The target is a DUF3301 domain-containing protein from Pseudomonadota.

Target sequence: MENLLLLGLIGLGVWFWLDSMNARERAVAAAIRACKEINVQFLDQTVALESLKPARNANGHLVWRRTYGFEYSLQGVERRRGRAILRGRVLEQVQLDTDDGAIIEQYE

Starting nanobody sequence: QLQLVESGGGLVQAGGSMRLSCAASRNNSGYIMGWHRQAPGKQRELVAKILGRMTNYADSVKGRFTISRDNTKNTVYLQMNSLKVEDTAVYYCAAYQITTGQRYWGQGTQVTVSS

The two are predicted to dock like this:
């Protein structure tokens, strides 16, 4: 009985770790694409998970909704913030913050 | 020094469509381009803005208005569908240069939606 519970917890932890790694990879890819599109420099060392919330995917299944923060550089001097939001492993939104407010690419 | 010229405004019946154009005097690829509107007695409000493929819309126009750009002509368009009387306003083209913080406005074009 106790061994089955420990195996279950280990399995859940491994799944969460793999799910998290996949989501982060997709967030980085989205940030790179958005920054390249507007010719600003993505700062890849700045990607960090900012929010983790339960949500449902398009099929109604329970998934994690993750918000990743990142930074980009203007002319190599000024840093600004961006966000990538994933619902499970599916990109939901990319946002770049500017002095003129946020600008957003929505994928739903 | 960036100059913006709006065109395409006028009178339209409710439920109709209209397309506004904003021609920039030079390359606007590093600018957030957008449309703002000001109804009589109200403050100027953002309608839509675009930078690259990224956009932002006011909630009141989502699903009805579409902003787009033609980089070869340095021109930004606002396609307005399903127009309502409350969309009546002077529409201004705006450009915001992210790197300098400079903002430029056009002269405005009147859009009137009749019932």
């Amino acid at each position: 009985m106790e061994n089955l519970l420990l195996l279950g917890l280990i399995g859940l932890g491994v799944w969460f770790w793999l799910d998290s790694m996949n989501a982060r990879e997709r967030a980085v890819a989205a940030a790179i694409r958005a920054c390249k599109e507007i010719n600003v420099q993505f700062l890849d060392q700045t990607v960090a998970l900012e929010s983790l919330k339960p949500a449902r995917n398009a099929n109604g299944h329970l998934v994690w909704r993750r918000t990743y923060g990142f930074e980009y550089s203007l002319q190599g001097v000024e840093r600004r913030r961006g966000r990538a939001i994933l619902r499970g492993r599916v990109l939901e939104q990319v946002q770049l913050d500017t002095d003129d407010g946020a600008i957003i690419e929505q994928y739903e | 020094q960036l100059q913006l010229v709006e065109s395409g405004g006028g009178l339209v019946q409710a439920g109709g469509s209209m397309r506004l154009s904003c021609a920039a005097s030079r390359n606007n690829s590093g600018y957030i381009m957008g449309w703002h509107r000001q109804a009589p007695g109200k403050q100027r409000e953002l309608v839509a803005k675009i930078l690259g493929r990224m956009t932002n819309y006011a909630d009141s126009v989502k699903g009805r208005f579409t902003i787009s750009r033609d980089n070869t002509k340095n021109t930004v368009y606002l396609q307005m569908n399903s127009l309502k009387v409350e969309d009546t306003a002077v529409y201004y083209c705006a450009a915001y240069q992210i790197t300098t913080g400079q903002r430029y406005w056009g002269q405005g074009t009147q859009v009137t939606v009749s019932s």

All structures and binding effects described here come from computation rather than measurement.

The first candidate was G101K, in the nanobody's CDR3 (residues are numbered sequentially along each chain). The glycine had no steady contact with the target. Predicted binding went up with G101K, and it became the running best. The lysine formed a salt bridge with target E78, which probably outweighed the cost of sitting near the target's positively charged R80.

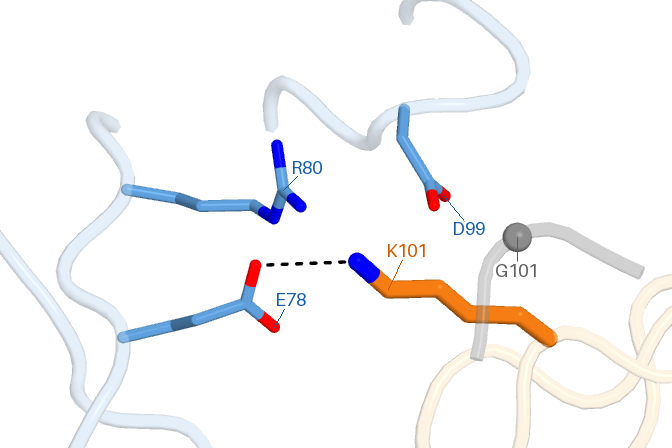
G101K beside target E78, R80 and D99, with the old residue in gray, the new one in orange and target residues in blue. Each close-up shows one of several predicted models, with close polar atoms joined by dashes; the text goes by what most predictions agree on, which may be fewer bonds.

Next came I98Y, also in CDR3, where the isoleucine rested against target L74 and T98. My guess from the modelling was that I98Y left binding about unchanged, and it was not kept. The tyrosine reached a much wider patch, including target I38, V40 and D99, and hydrogen-bonded to Y72, E78 and R80. Burying those polar groups may have cost as much as the new contacts returned.

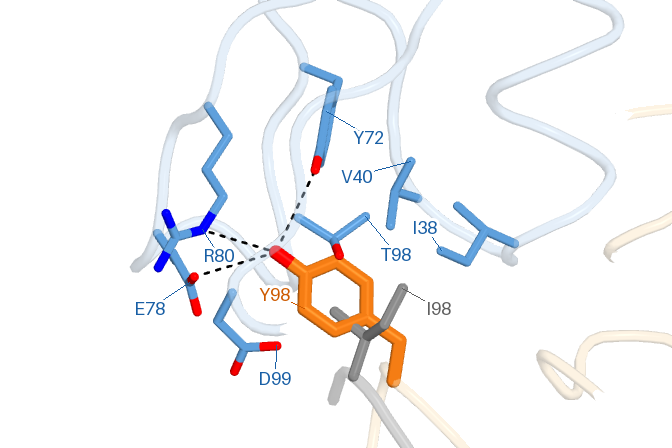
I98Y among target I38, V40, Y72, E78, R80, T98 and D99.

R103K changed a CDR3 arginine that formed a salt bridge with target D100. With this substitution, the complex was predicted to be less stable, so the arginine stayed. The lysine still paired with D100, and the contacts alone did not explain the drop. One possibility is that arginine's flat, forked tip holds a carboxylate better than lysine's single amine does.

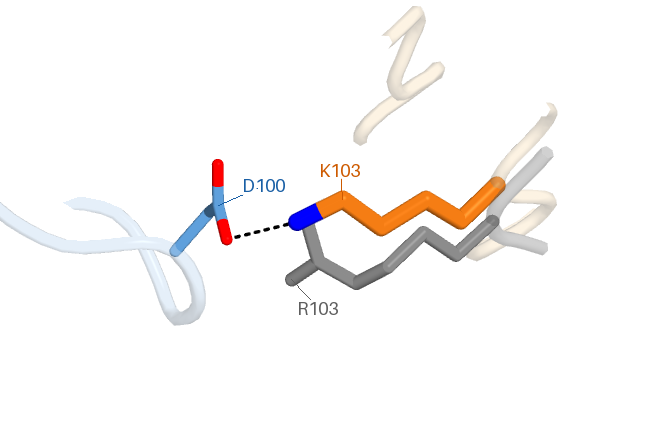
R103K next to target D100.

In CDR2, M54F replaced a methionine lying against target A34, L96, I103, I104 and E105. Versus the running best, the M54F variant was predicted to be the stronger binder, and it was carried forward. The phenylalanine kept all those neighbors and added target E37, I38 and V94. A broad, rigid ring probably filled this largely hydrophobic site between the target's helix and strands better than a slender chain could.

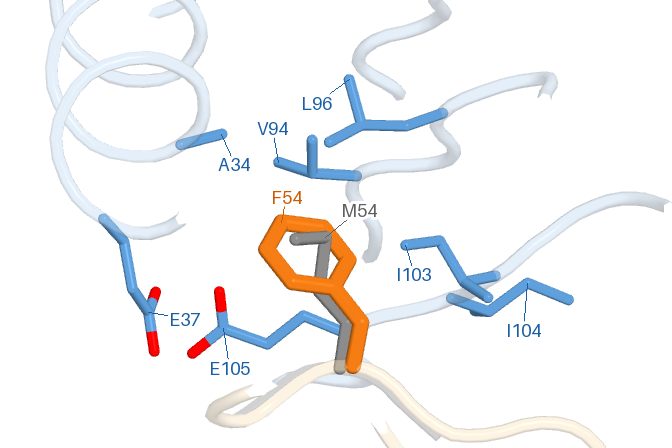
M54F with target A34, E37, V94, L96, I103, I104 and E105.

F54R then exchanged that ring, with its contacts across helix and strands, for an arginine. F54R sharply weakened predicted affinity for the target and was dropped. The complex could not be modelled with confidence, so there were no new contacts to interpret. A likely cause is that a charged group pays heavily for leaving water to sit among valine, leucine and isoleucine side chains.

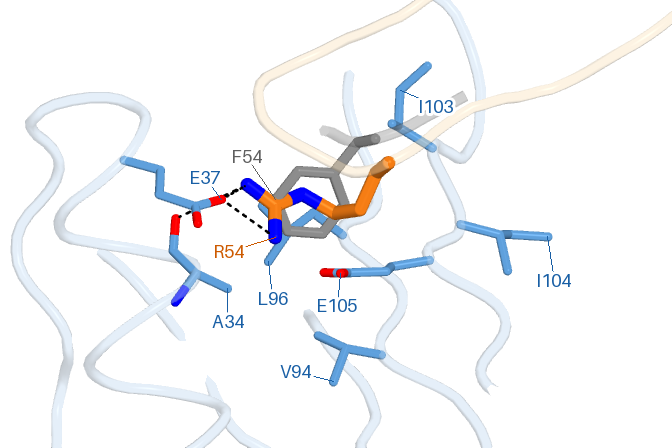
The F54R site with target A34, E37, V94, L96, I103, I104 and E105.

Back in CDR3, I98L altered an isoleucine that now touched only target L74. With I98L in place, the candidate was expected to outperform the running best as a binder, and it took over. The leucine lay against both L74 and T98 of the target. Since the two side chains are isomers, and the larger tyrosine had brought no gain, the benefit probably came from shape.

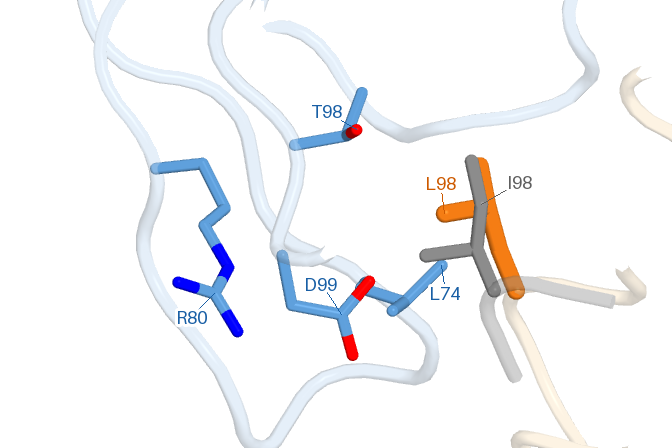
I98L near target L74, R80, T98 and D99.

The next candidate combined F54L in CDR2 with T99Q in CDR3. The phenylalanine spanned the target's hydrophobic site, while the threonine touched target Q75. Computed binding went down for the pair, and neither was kept. The glutamine still touched Q75, but the leucine retained only target L96, I103 and I104, losing V94 and the helix. That thinner packing is the likelier cause, though neither substitution was tried alone.

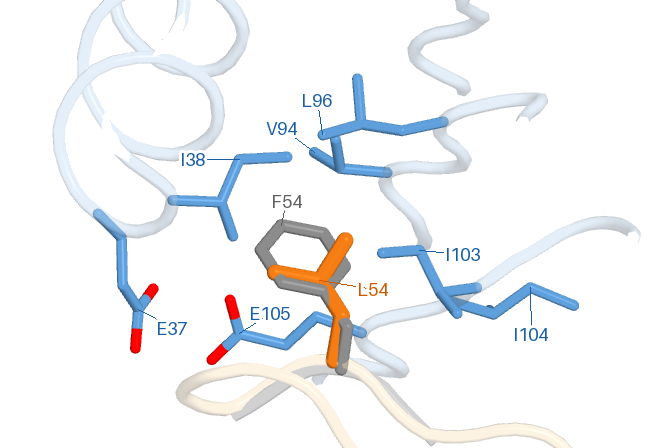
F54L with target E37, I38, V94, L96, I103, I104 and E105.

Two glycines changed together in G30Q (CDR1) and G52K (CDR2). G30 had no steady partner, and G52 only grazed target E37. The modelling suggested that the pair strengthened binding, and both joined the running best. The lysine settled against E37, while the glutamine brushed target I38 and N39. Extra contact along the helix, with a positive charge near a glutamate, may have helped, but the credit could not be assigned to either substitution.

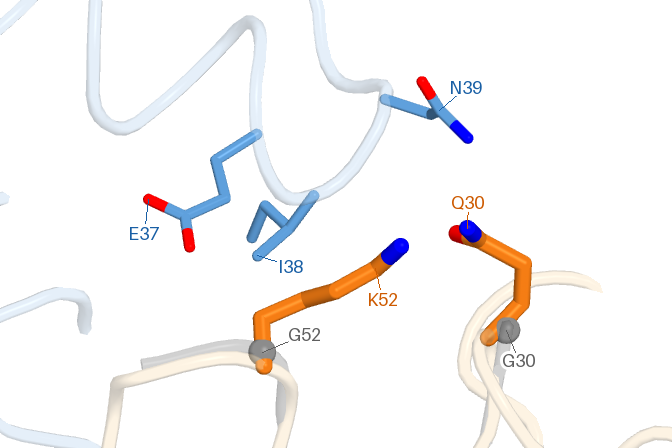
G52K and G30Q alongside target E37, I38 and N39.

I32K, in CDR1, replaced an isoleucine in light contact with target T98 and D100. Once the binder acquired I32K, the modelled complex was far less stable, and the isoleucine was retained. The lysine made a salt bridge with D100 and hydrogen bonds to T98 and the D100 backbone, but binder L98 lost its contact with target L74. Those changes hardly account for so large a drop. Perhaps another positive charge was costly to bury where binder K49 and R103 already engaged D100.

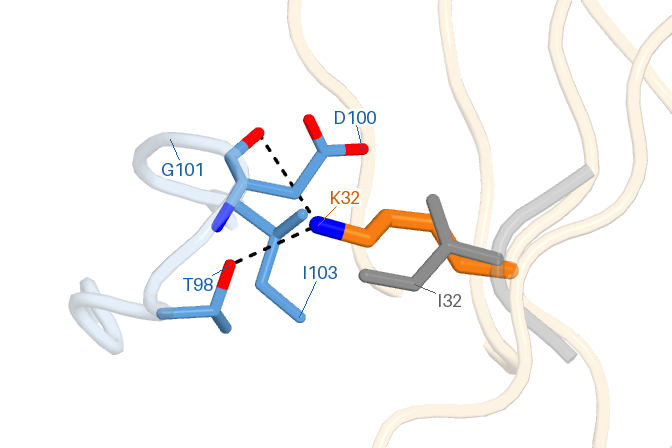
I32K beside target T98, D100, G101 and I103.

Y96H changed a CDR3 tyrosine that lay against target D99 and D100 and hydrogen-bonded to D99. Against the running best, the Y96H variant was predicted to be the weaker binder and was set aside. The histidine only skimmed D100, and binder K101 lost its salt bridges to target E78 and D99, although binder K49 gained hydrogen bonds. The tyrosine's reach may have held this acidic loop in a position that suited the rest of CDR3.

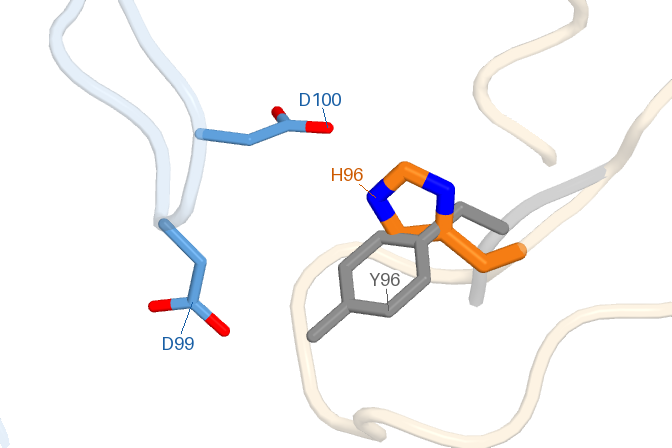
Y96H next to target D99 and D100.

T99Y put an aromatic ring in place of the CDR3 threonine that touched target Q75. It left predicted affinity about as it was, so the running best did not change. The tyrosine contacted target L74 and Q75 and hydrogen-bonded to the backbone of N39, while its own backbone bonded to Q75. Hydrogen bonds to these loops may simply have replaced ones made with water.

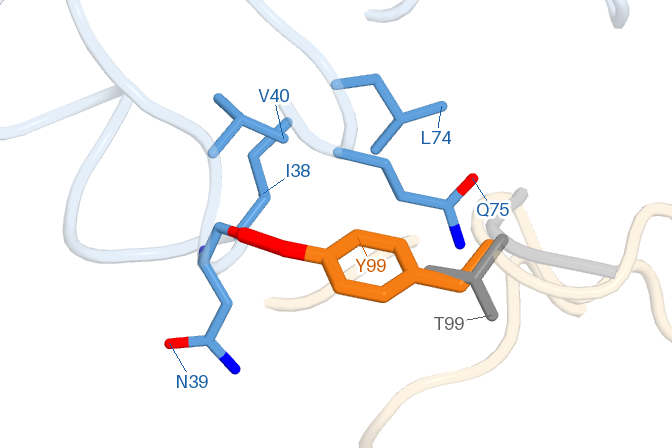
T99Y among target I38, N39, V40, L74 and Q75.

R53H replaced a CDR2 arginine that formed salt bridges with target E37 and E105 but also sat near target R33. The R53H candidate was expected to roughly match the running best as a binder, and it was not adopted. The histidine touched both glutamates and hydrogen-bonded to E37. Relief from the repulsion with R33 plausibly offset the lost salt bridges.

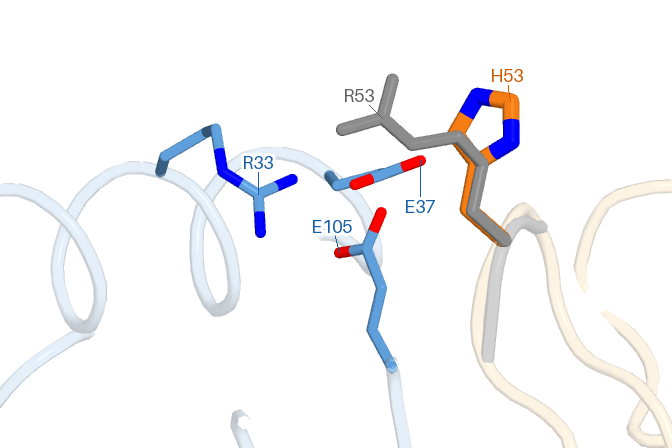
R53H with target R33, E37 and E105.

K49R and R53N were then tried together in CDR2. K49 made a salt bridge with target D100, hydrogen-bonded to its backbone and touched I103, while R53 paired with target E37 and E105. Predicted binding fell, and both substitutions were discarded. R49 kept the lysine's contacts and added target G101 and the backbone of A102, while N53 hydrogen-bonded to E37 and touched E105 without salt bridges. Because histidine had been tolerated at 53, lost charge alone seems an unlikely explanation. Either the bulkier arginine or the smaller asparagine could have fitted less well.

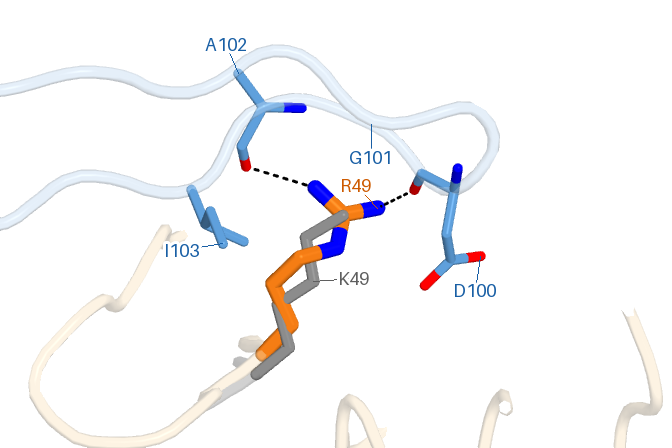
K49R beside target D100, G101, A102 and I103.

N56V swapped a CDR2 asparagine that hydrogen-bonded to the backbone of target A102. My reading of the prediction was that N56V weakened binding, and the asparagine stayed. The valine touched target I103, but its side chain could not make the hydrogen bond. Binder F54 also lost target V94, and binder L98 lost target L74, suggesting that the asparagine helped seat the nanobody against the strand.

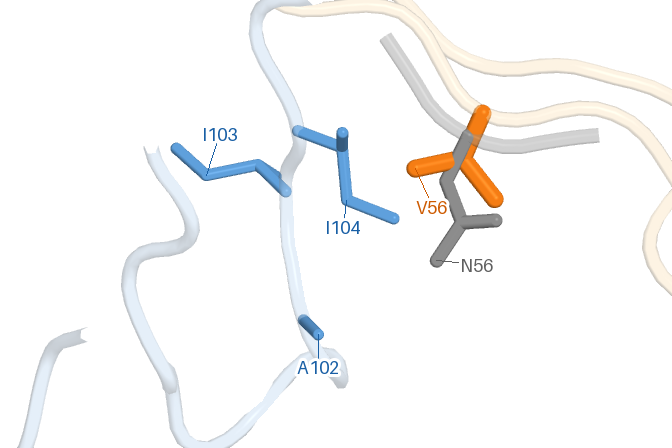
N56V alongside target A102, I103 and I104.

Y96D returned to the CDR3 tyrosine that contacted target D99 and D100. With aspartate there, the complex was computed to be less stable, so the tyrosine remained. The new residue placed a negative charge near D100, and binder K101 lost its salt bridge to target D99. Repulsion probably contributed, but histidine had also fallen short, which points to the missing tyrosine contacts as the shared problem.

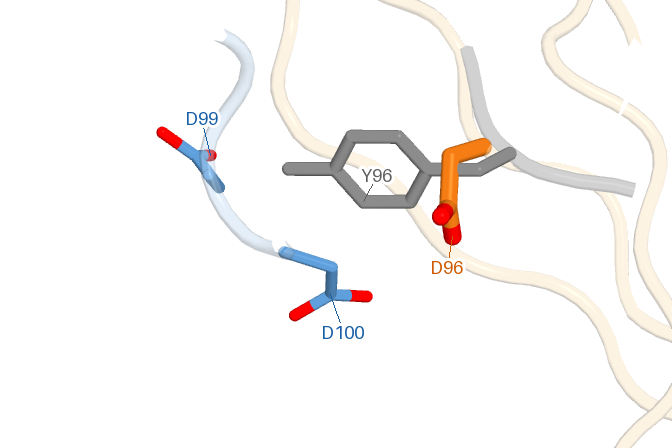
Y96D next to target D99 and D100.

R103F revisited the CDR3 arginine paired with target D100. Compared with the running best, the R103F variant was modelled as the weaker binder and was not kept. The ring lay against D100 but offered no charge to complement it. Taken with the lysine result, this suggested that the position benefited from both arginine's charge and its geometry.

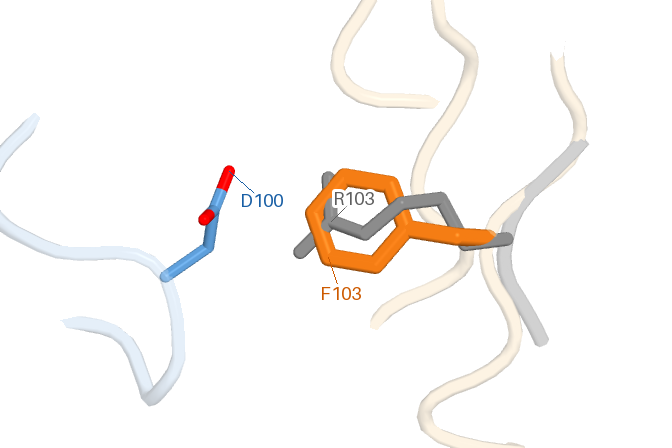
R103F beside target D100.

K52G and F54M together restored two starting residues in CDR2. The lysine had rested on target E37, and the phenylalanine had bridged the target's helix and strands. The pair lowered predicted affinity and was rejected. The glycine hardly reached E37, and the methionine gave up target E37, I38 and V94. This agreed with the earlier gain from M54F alone, while leaving the contribution of K52 unresolved.

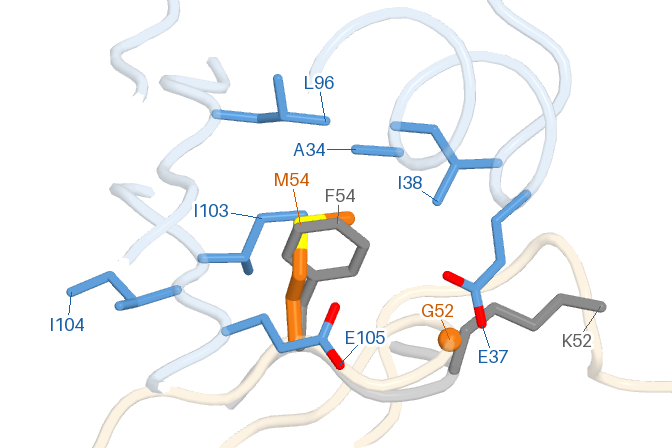
F54M and K52G with target A34, E37, I38, L96, I103, I104 and E105.

The best design overall carried G30Q, G52K, M54F, I98L and G101K. It ranked far above the start in predicted binding, and its interface was modelled with confidence.

Final nanobody sequence: QLQLVESGGGLVQAGGSMRLSCAASRNNSQYIMGWHRQAPGKQRELVAKILKRFTNYADSVKGRFTISRDNTKNTVYLQMNSLKVEDTAVYYCAAYQLTTKQRYWGQGTQVTVSS

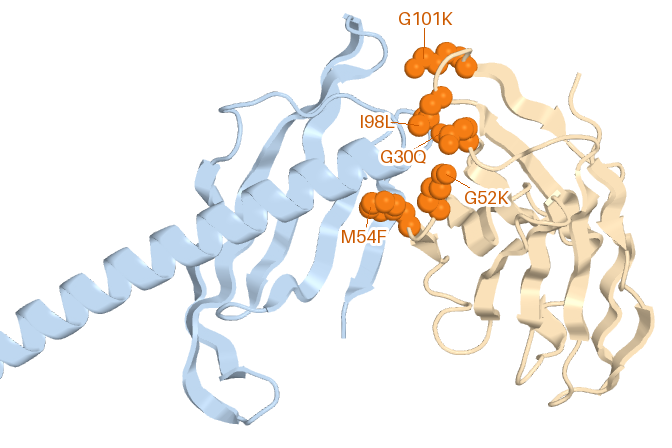
The whole final complex, with the target in pale blue, the binder in pale orange and the side chains that differ from the start as orange spheres.

For this target, the predictions favored a binder that covers the hydrophobic site between helix and strands and meets the nearby acidic residues with well-placed positive charges. In CDR2, that meant phenylalanine at 54, with L51 alongside on target I38 and I103. Binder T55 paired backbone to backbone with target I104, and N56 supplied a hydrogen bond to the backbone of A102. In CDR3, leucine was the preferred shape at 98, and tyrosine at 96 suited the target's D99 and D100 loop. Binder K49 and R103 engaged target D100, while K101 reached target E78 and D99. Binder Q30 and K52 were favored as a pair, and positions 53 and 99 tolerated histidine and tyrosine, respectively, without gain.

The predictions argued most strongly against arginine at 54 and lysine at 32, so positive charge helped only in particular places. They also disfavored giving up the ring at 54, the hydrogen bond at 56, the tyrosine at 96 or the arginine at 103. Larger side chains at 98 and 99 added contacts without adding predicted affinity.